# Fitting antibody loops to the helices of a carrier domain

A surface that mixes leucines and tyrosines with charged and amide side chains poses a chemical problem: a binder must cover nonpolar groups without stranding polar ones away from water. Here that surface belongs to a carrier domain-containing protein from Micromonospora, and the binder is an antibody Fv.

Target sequence: MADADSTLDQLVALLLRRQGNPVDSIGPDDQLLDLAVDSIDMAYLMSHFERQYDADFADEDFELSRYVTVGDLAKAIDARING

Starting design: VH: EVQLVESGGGLVQPGGSLRLSCAASGFTFSFYDMNWVRQAPGKGLEWVGEIGNKIFLYTTHYAESVKGRFTISRDDSKNSLYLQMNSLKTEDTAVYYCARDPREVTRGTPNYNDEDPWGQGTTVTVSS VL: DIVMTQTPLSLSVTPGQPASISCKSSQSLEDFFLGNSLNWVLQKPGQSPQRLIYEWSNRVSGVPDRFSGSGSGTDFTLKISRVEAEDVGVYYCMQDADDYTFGQGTKLEIK

Predicted complex (target, then binder):
């Protein structure tokens, strides 16, 4: 299994680098909607992890509405990488 | 003083291999993604590839022109970046620069570093 | 791959006069996660490249204020309000929104 902390760290690093990121710090309990993450951002994030892990995510995995928090997304990515 | 120093260039025949090194000093090397950029004689700058830091699991990205032939690696304990070049072609003849991405990649609030270190380059000549 | 196209490719300027260099991307940089991540890089004769502008309009520390960047999306401009002899060299635009891509370069010379 990929380390859940490692996936979270990458996700946080990406979100902090995002143009228009409104905050100085991001943790697992922060909500994606409060960070103004949109579907274009989601496509980038999921494609990053697909490419890094040579994974093949389903189309529904790219749907922003499936996830509430940064931590929720990180756990879902981990599950797909290790599944 | 922030510094990058490339080495390992030389003359090599087509089909040959060469390994370049880039020594970093004056900054926390492990906080940054690193890049290789090259410049053929009389030509413009061309990106070669990138390697992420530990947070990005040292993931690499390559320009299409070098994909499958070049491998980027790093050793954070030695503050060093490497470029392994295999199956060299005459069009790989260039000065090779290492360059730091200015954005820190850490678990905390990123510092945007507006220093812009490039090395002085090392020359690779691929010729029969 | 994003293609960056610069115009003009060569520019000859009388000292004290303004200069302007255009850079167009094949795709809007606003479509990418990092957004308008557009840089201007100068290579003076016999020297290594140096970044002048990052994120389309921010000057790197130590860069004179006669250099300014502007633009968004597909269209970006570097302006030098008064060209000096030390400004000679080749200017590249470069996007780092999705890997790196350089323009062809614009050679600036003094008339």
């Amino acid at each position: 299994m990929a380390d859940a902390d490692s996936t979270l760290d990458q996700l946080v690093a990406l979100l902090l680098r995002r143009q228009g990121n409104p905050v100085d710090s991001i943790g697992p309990d922060d909500q994606l909607l409060d960070l103004a993450v949109d579907s274009i951002d989601m496509a980038y994030l999921m494609s990053h992890f697909e490419r890094q892990y040579d994974a093949d995510f389903a189309d529904e995995d790219f749907e922003l509405s499936r996830y509430v928090t940064v931590g929720d997304l990180a756990k879902a990515i981990d599950a797909r990488i290790n599944g | 003083e922030v510094q990058l120093v490339e080495s390992g260039g030389g003359l090599v025949q087509p089909g040959g291999s060469l390994r370049l090194s880039c020594a970093a000093s004056g900054f926390t090397f492990s906080f940054y993604d690193m890049n290789w950029v090259r410049q053929a004689p009389g030509k413009g700058l061309e990106w070669v590839g990138e390697i992420g830091n530990k947070i990005f699991l040292y993931t690499t990205h390559y320009a299409e022109s070098v994909k499958g032939r070049f491998t980027i690696s790093r050793d954070d304990s030695k503050n060093s970046l490497y470029l392994q070049m295999n199956s060299l072609k005459t069009e790989d003849t260039a000065v090779y620069y290492c360059a730091r991405d200015p954005r820190e990649v850490t678990r905390g609030t990123p510092n945007y570093n507006d220093e812009d270190p490039w090395g002085q380059g090392t020359t690779v000549t691929v010729s029969s | 791959d994003i293609v960056m196209t610069q115009t003009p490719l060569s520019l000859s300027v009388t000292p004290g006069q303004p200069a302007s260099i255009s850079c167009k991307s094949s795709q809007s940089l606003e479509d990418f996660f990092l957004g308008n991540s557009l840089n201007w890089v100068l290579q003076k004769p016999g020297q290594s490249p140096q970044r002048l502008i990052y994120e389309w309009s921010n000057r790197v520390s130590g860069v004179p204020d006669r250099f300014s960047g502007s633009g968004s999306g597909t269209d970006f401009t570097l302006k030098i309000s008064r060209v000096e002899a030390e400004d000679v060299g080749v200017y590249y635009c470069m996007q780092d929104a999705d890997d790196y891509t350089f323009g062809q370069g614009t050679k600036l010379e003094i008339k």

All structures and outcomes here are computed, and none of these antibodies has been made or assayed. Numbering is sequential along each chain, with antibody residues labelled heavy or light. Each variant is built on and compared with the running best, initially the starting design.

## Heavy arginine 103 to tyrosine, heavy glycine 108 to isoleucine, light leucine 34 to arginine

The predicted effect is strongly negative. Beforehand, heavy Arg103 in CDR-H3 and light Leu34 in CDR-L1 lie beside target Arg17, while heavy Gly108 grazes target Leu16. The variant cannot be placed reliably, so its contacts offer no explanation.

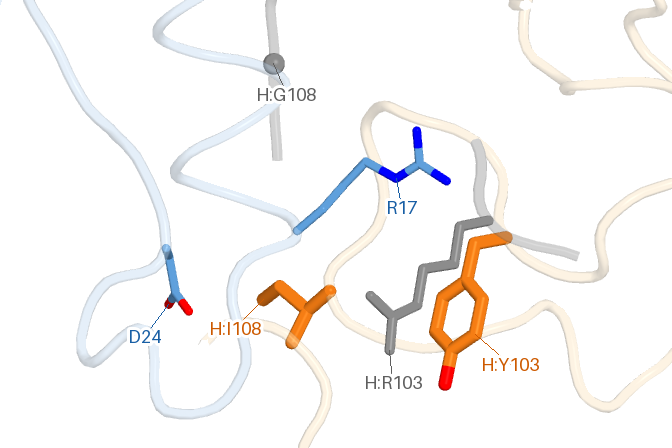
Heavy glycine 108 to isoleucine and arginine 103 to tyrosine, overlaid on the earlier pose near target Arg17 and Asp24, with old side chains gray, new ones orange and target residues blue. Here and below, any dashes link polar atoms that lie close in one sampled model; the text counts only contacts that most of the models share.

## Heavy isoleucine 55 to asparagine, light phenylalanine 33 to tyrosine

This variant ranks far lower. Heavy Ile55 in CDR-H2 originally rests on target Asp9 and Gln10, and light Phe33 in CDR-L1 nestles among target Leu14, Leu15, Tyr44 and Leu45. Added polarity may disturb either fit, but no dependable pose emerges to show which.

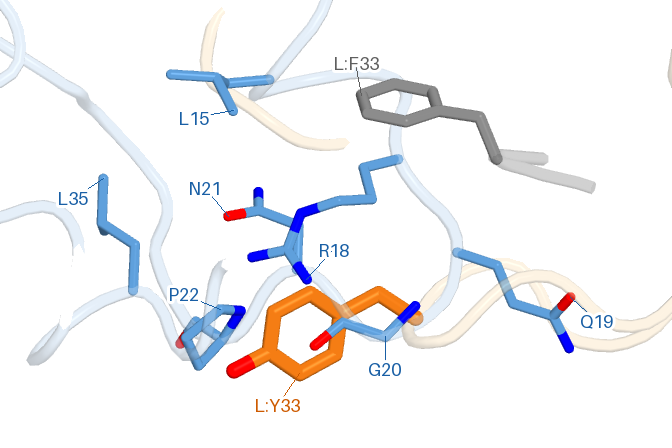
Light phenylalanine 33 to tyrosine, overlaid on the earlier pose near target Leu15, Arg18 and Gln19.

## Heavy threonine 109 to histidine

The predicted effect is neutral, and threonine stays. Its hydrogen bond from CDR-H3 to the backbone of target Asp24 gives way to histidine packing against the same loop residue, apparently an even trade.

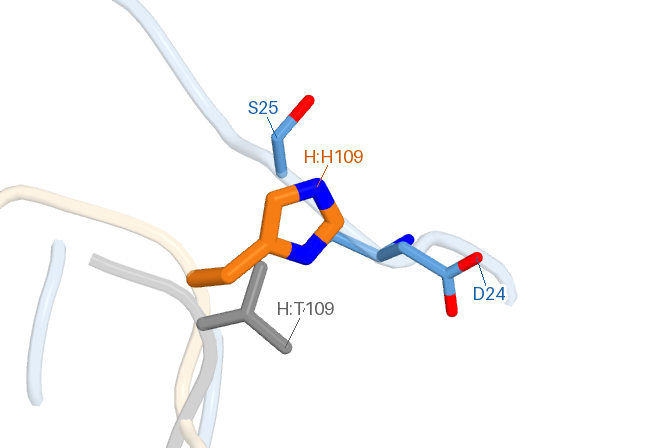
Heavy threonine 109 to histidine, beside target Asp24 and Ser25.

## Light glutamate 30 to aspartate, light phenylalanine 32 to glycine

The pair ranks higher and becomes the running best. Neither original CDR-L1 residue touches the target steadily; afterwards light Asp30 still does not, and light Gly32 only brushes target Ile40 and Asp41. However, light Asp31 and Leu34 now meet target Tyr44, and heavy Arg103 settles against target Arg17. A more flexible loop may seat its neighbours better, though neither substitution can be credited alone.

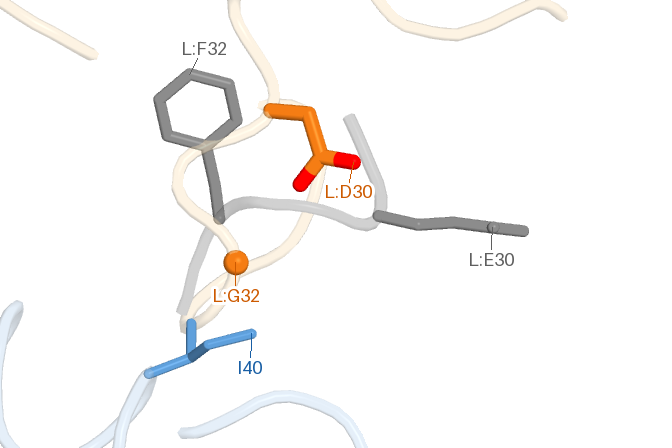
Light phenylalanine 32 to glycine and glutamate 30 to aspartate, with target Ile40.

## Heavy isoleucine 55 to tyrosine, heavy arginine 107 to glutamine

Together these have a negative predicted effect. Heavy Tyr55 keeps isoleucine's contact with target Asp9 but not with Gln10. In CDR-H3, neutral glutamine gives up arginine's salt bridge to target Asp9 and only skims the surface. A salt bridge gained between heavy Asp33 and target Arg17 seems insufficient compensation.

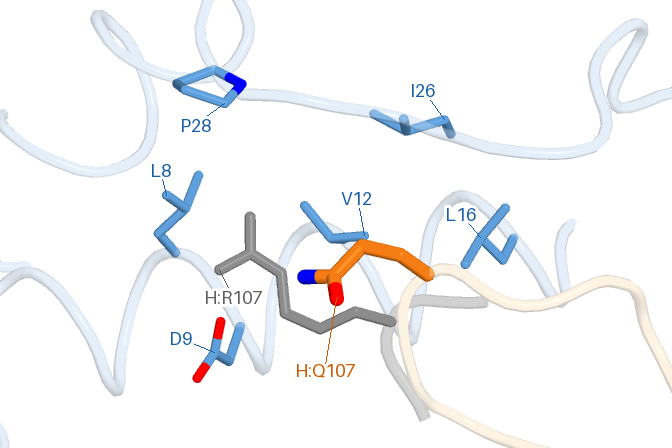
Heavy arginine 107 to glutamine, near target Asp9, Leu16 and Ile26.

## Heavy threonine 59 to serine, heavy arginine 103 to tyrosine

The ranking is essentially unchanged, and neither substitution is kept. Serine in CDR-H2 grazes target Gln52 as threonine does. Tyrosine preserves the packing against target Arg17 while removing a nearby positive charge, which suggests that this repulsion costs little.

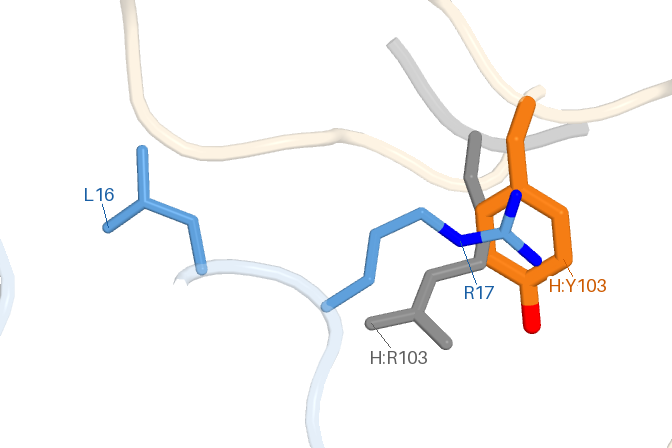
Heavy arginine 103 to tyrosine, beside target Leu16 and Arg17.

## Heavy glycine 52 to glutamate

The predicted effect is strongly positive, giving a new running best. Glycine at this CDR-H2 position has no stable contact, and glutamate only just reaches target Gln52, too little to explain the gain. Nearby, heavy Ile55 acquires a backbone hydrogen bond to target Gln10, so the benefit may come through the shape of the loop.

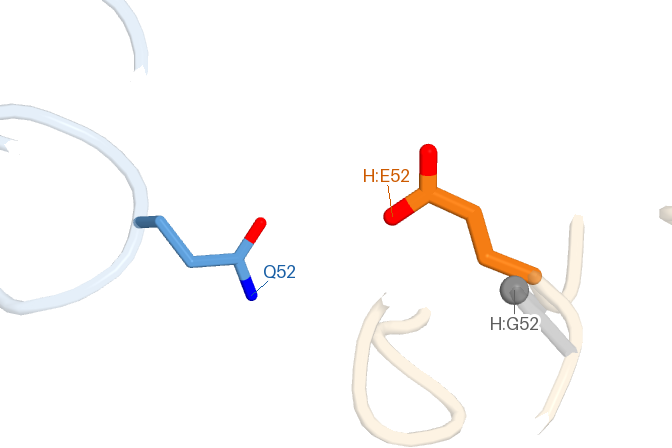
Heavy glycine 52 to glutamate, with target Gln52.

## Heavy phenylalanine 56 to leucine, heavy arginine 107 to tyrosine, light glycine 32 to asparagine

This combination ranks far lower. Heavy Phe56 in CDR-H2 spans target Gln10, Ala13, Leu14 and His48; the smaller leucine loses Ala13 and His48. Heavy Tyr107 touches target Asp9 without the salt bridge, and light Asn32 brushes target Gln19 instead of Ile40 and Asp41. Heavy Ile55 also loses its hold, so the damage may have several sources.

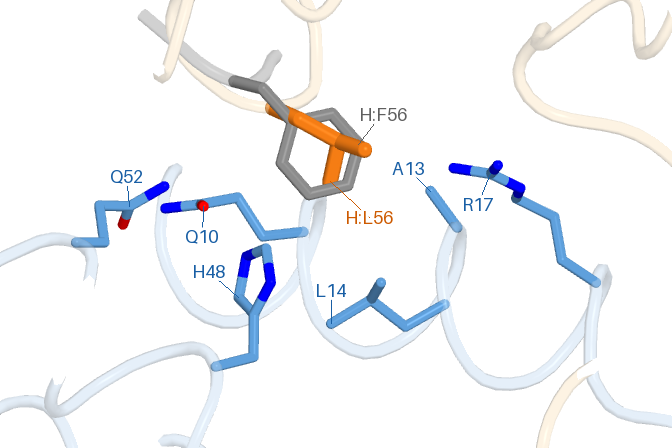
Heavy phenylalanine 56 to leucine, among target Gln10, Ala13, Leu14 and His48.

## Heavy threonine 59 to proline, heavy valine 105 to glycine

Here the predicted effect is negative. In the running best, heavy Thr59 hydrogen-bonds to target Gln52. Proline has no hydroxyl and loses that contact, while heavy Leu57 leaves target Tyr53. Heavy Gly105, like valine, makes only glancing contact, but it may loosen CDR-H3.

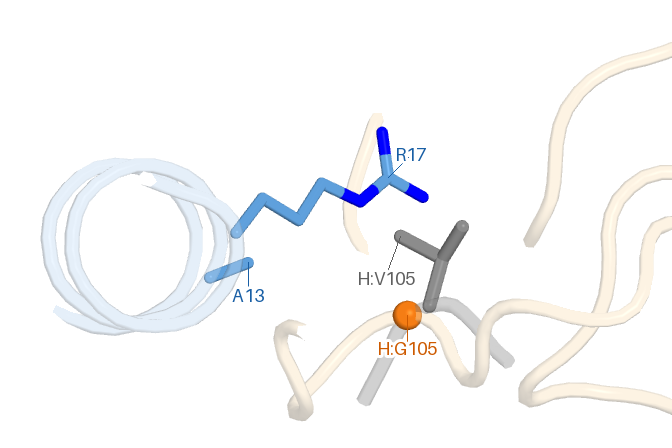
Heavy valine 105 to glycine, near target Ala13 and Arg17.

## Heavy phenylalanine 31 to aspartate

The variant ranks about level and is set aside. Neither side chain at this CDR-H1 position engages the target steadily, which probably explains why so large a chemical change is tolerated.

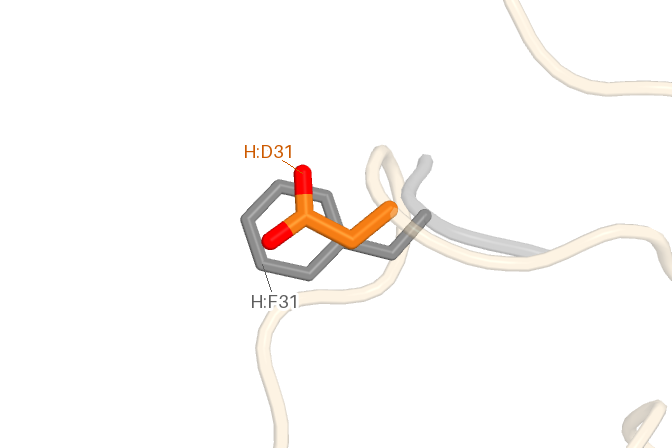
Heavy phenylalanine 31 to aspartate, with no target residue close enough to draw.

## Heavy threonine 109 to histidine, light glycine 35 to asparagine

These substitutions rank lower. Histidine again forfeits the hydrogen bond to target Asp24. Light Asn35 presses on target Gln19, which glycine merely grazes, and despite new hydrogen bonds from CDR-L1 to that residue, light Phe33 loses target Leu15. Since histidine alone is neutral in an earlier background, asparagine is the likelier cause.

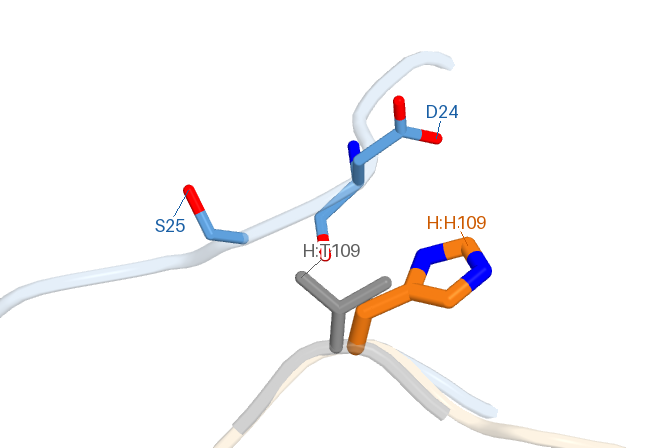
Heavy threonine 109 to histidine, near target Asp24 and Ser25.

## Heavy phenylalanine 56 to histidine

The predicted effect is large and negative. Phenylalanine's packing across target Gln10, Ala13, Leu14 and His48 dwindles to faint contacts with Gln10, His48 and Gln52, and heavy Ile55 loses its backbone hydrogen bond. A smaller, polar ring appears poorly suited to the nonpolar patch of alanine and leucine.

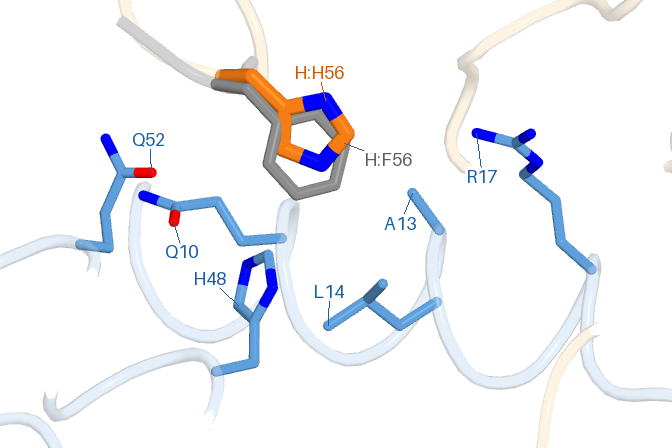
Heavy phenylalanine 56 to histidine, among target Gln10, Ala13, Leu14 and His48.

## Heavy arginine 103 to glutamine, light phenylalanine 33 to arginine

The result ranks far lower. Heavy Gln103 retains little of the contact with target Arg17. Light Arg33 forms salt bridges with target Asp38 and Asp41, but approaches the positive target Arg18 and abandons phenylalanine's leucine-lined pocket. The ion pairs probably cannot repay the lost hydrophobic burial.

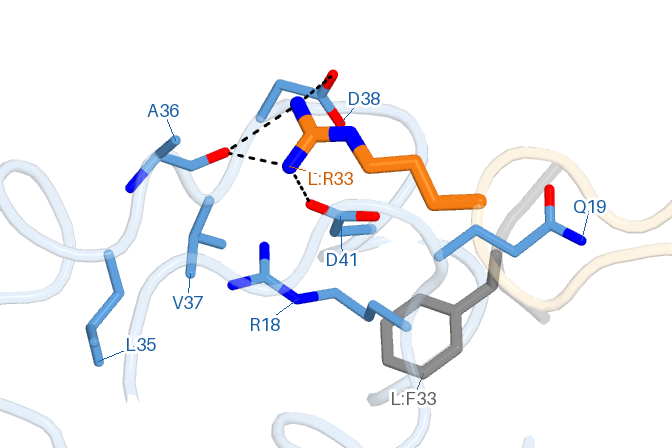
Light phenylalanine 33 to arginine, with target Arg18, Asp38 and Asp41.

## Heavy phenylalanine 31 to aspartate, heavy arginine 107 to serine, heavy proline 110 to valine

The predicted effect is positive, and all three enter the running best. Heavy Val110 extends proline's contact with target Leu16 to Ala13 and Arg17, along the same helix. Heavy Ser107 replaces the salt bridge to target Asp9 with a hydrogen bond, while heavy Thr109 loses its bond to target Asp24. Heavy Asp31 still lacks a steady contact and is neutral alone, so the gain probably comes from one or both CDR-H3 substitutions.

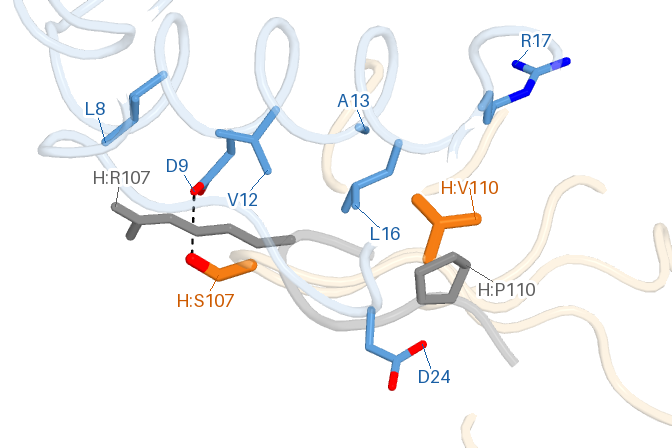
Heavy arginine 107 to serine and proline 110 to valine, along target Asp9, Ala13, Leu16 and Arg17.

## Light phenylalanine 33 to leucine

Leucine ranks lower. It keeps target Leu14, Arg18, Tyr44 and Leu45, but loses Leu15, Asp41 and the backbone hydrogen bond with Gln19. Heavy Val110 and light Leu34 also slip from target Arg17. The pocket seems to need size and shape as well as hydrophobicity.

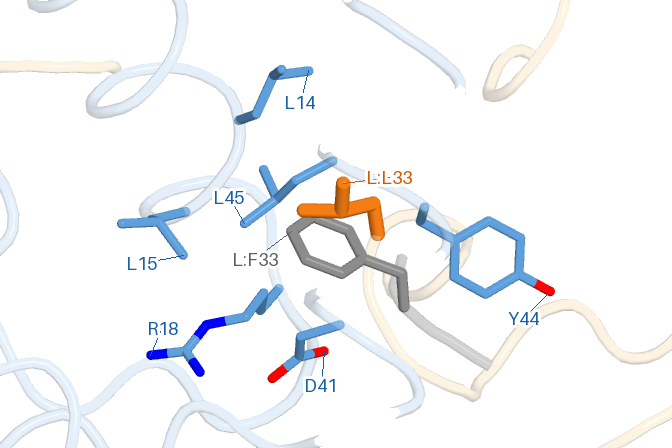
Light phenylalanine 33 to leucine, among target Leu14, Leu15, Tyr44 and Leu45.

## Heavy phenylalanine 56 to leucine, light phenylalanine 33 to tyrosine

This pair has a strongly negative predicted effect. Heavy Leu56 falls short of target His48, and heavy Ile55 releases target Gln10. Light Tyr33 retains target Arg18 and Tyr44 but leaves the leucines, perhaps because its hydroxyl is costly to bury. The two contributions cannot be separated.

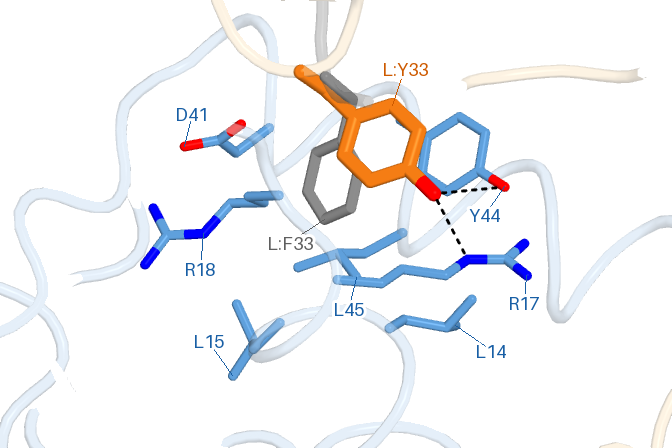
Light phenylalanine 33 to tyrosine, near target Leu14, Arg18, Asp41 and Tyr44.

## The overall best and what the target asks for

The best design ranks far higher than the start, with a confidently predicted interface. It carries light Asp30 and Gly32 together with heavy Asp31, Glu52, Ser107 and Val110.

Final design: VH: EVQLVESGGGLVQPGGSLRLSCAASGFTFSDYDMNWVRQAPGKGLEWVGEIENKIFLYTTHYAESVKGRFTISRDDSKNSLYLQMNSLKTEDTAVYYCARDPREVTSGTVNYNDEDPWGQGTTVTVSS VL: DIVMTQTPLSLSVTPGQPASISCKSSQSLDDGFLGNSLNWVLQKPGQSPQRLIYEWSNRVSGVPDRFSGSGSGTDFTLKISRVEAEDVGVYYCMQDADDYTFGQGTKLEIK

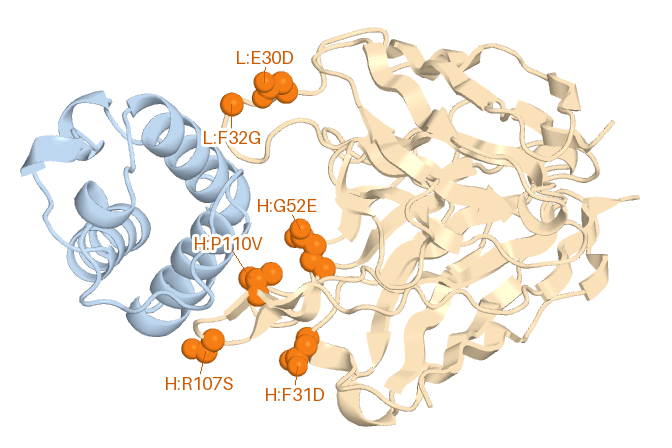
The whole final complex, with the target pale blue, the binder pale orange and side chains that differ from the start as orange spheres.

The predictions favor two phenylalanine anchors: light Phe33 among target Leu14, Leu15, Tyr44 and Leu45, and heavy Phe56 across target Ala13, Leu14 and His48. Aliphatic side chains at heavy 55, 57 and 110 and light 34 extend the packing, while hydroxyl-bearing residues at heavy 59 and 107 hydrogen-bond to target Gln52 and Asp9, respectively. Glutamate at heavy 52 and the light Asp30 and Gly32 pair are also favored, apparently for how they position their neighbours.

The predictions disfavor smaller, polar or charged replacements for either anchor, even where new salt bridges form. On less direct evidence, they also advise against proline at heavy 59 and asparagine at light 35.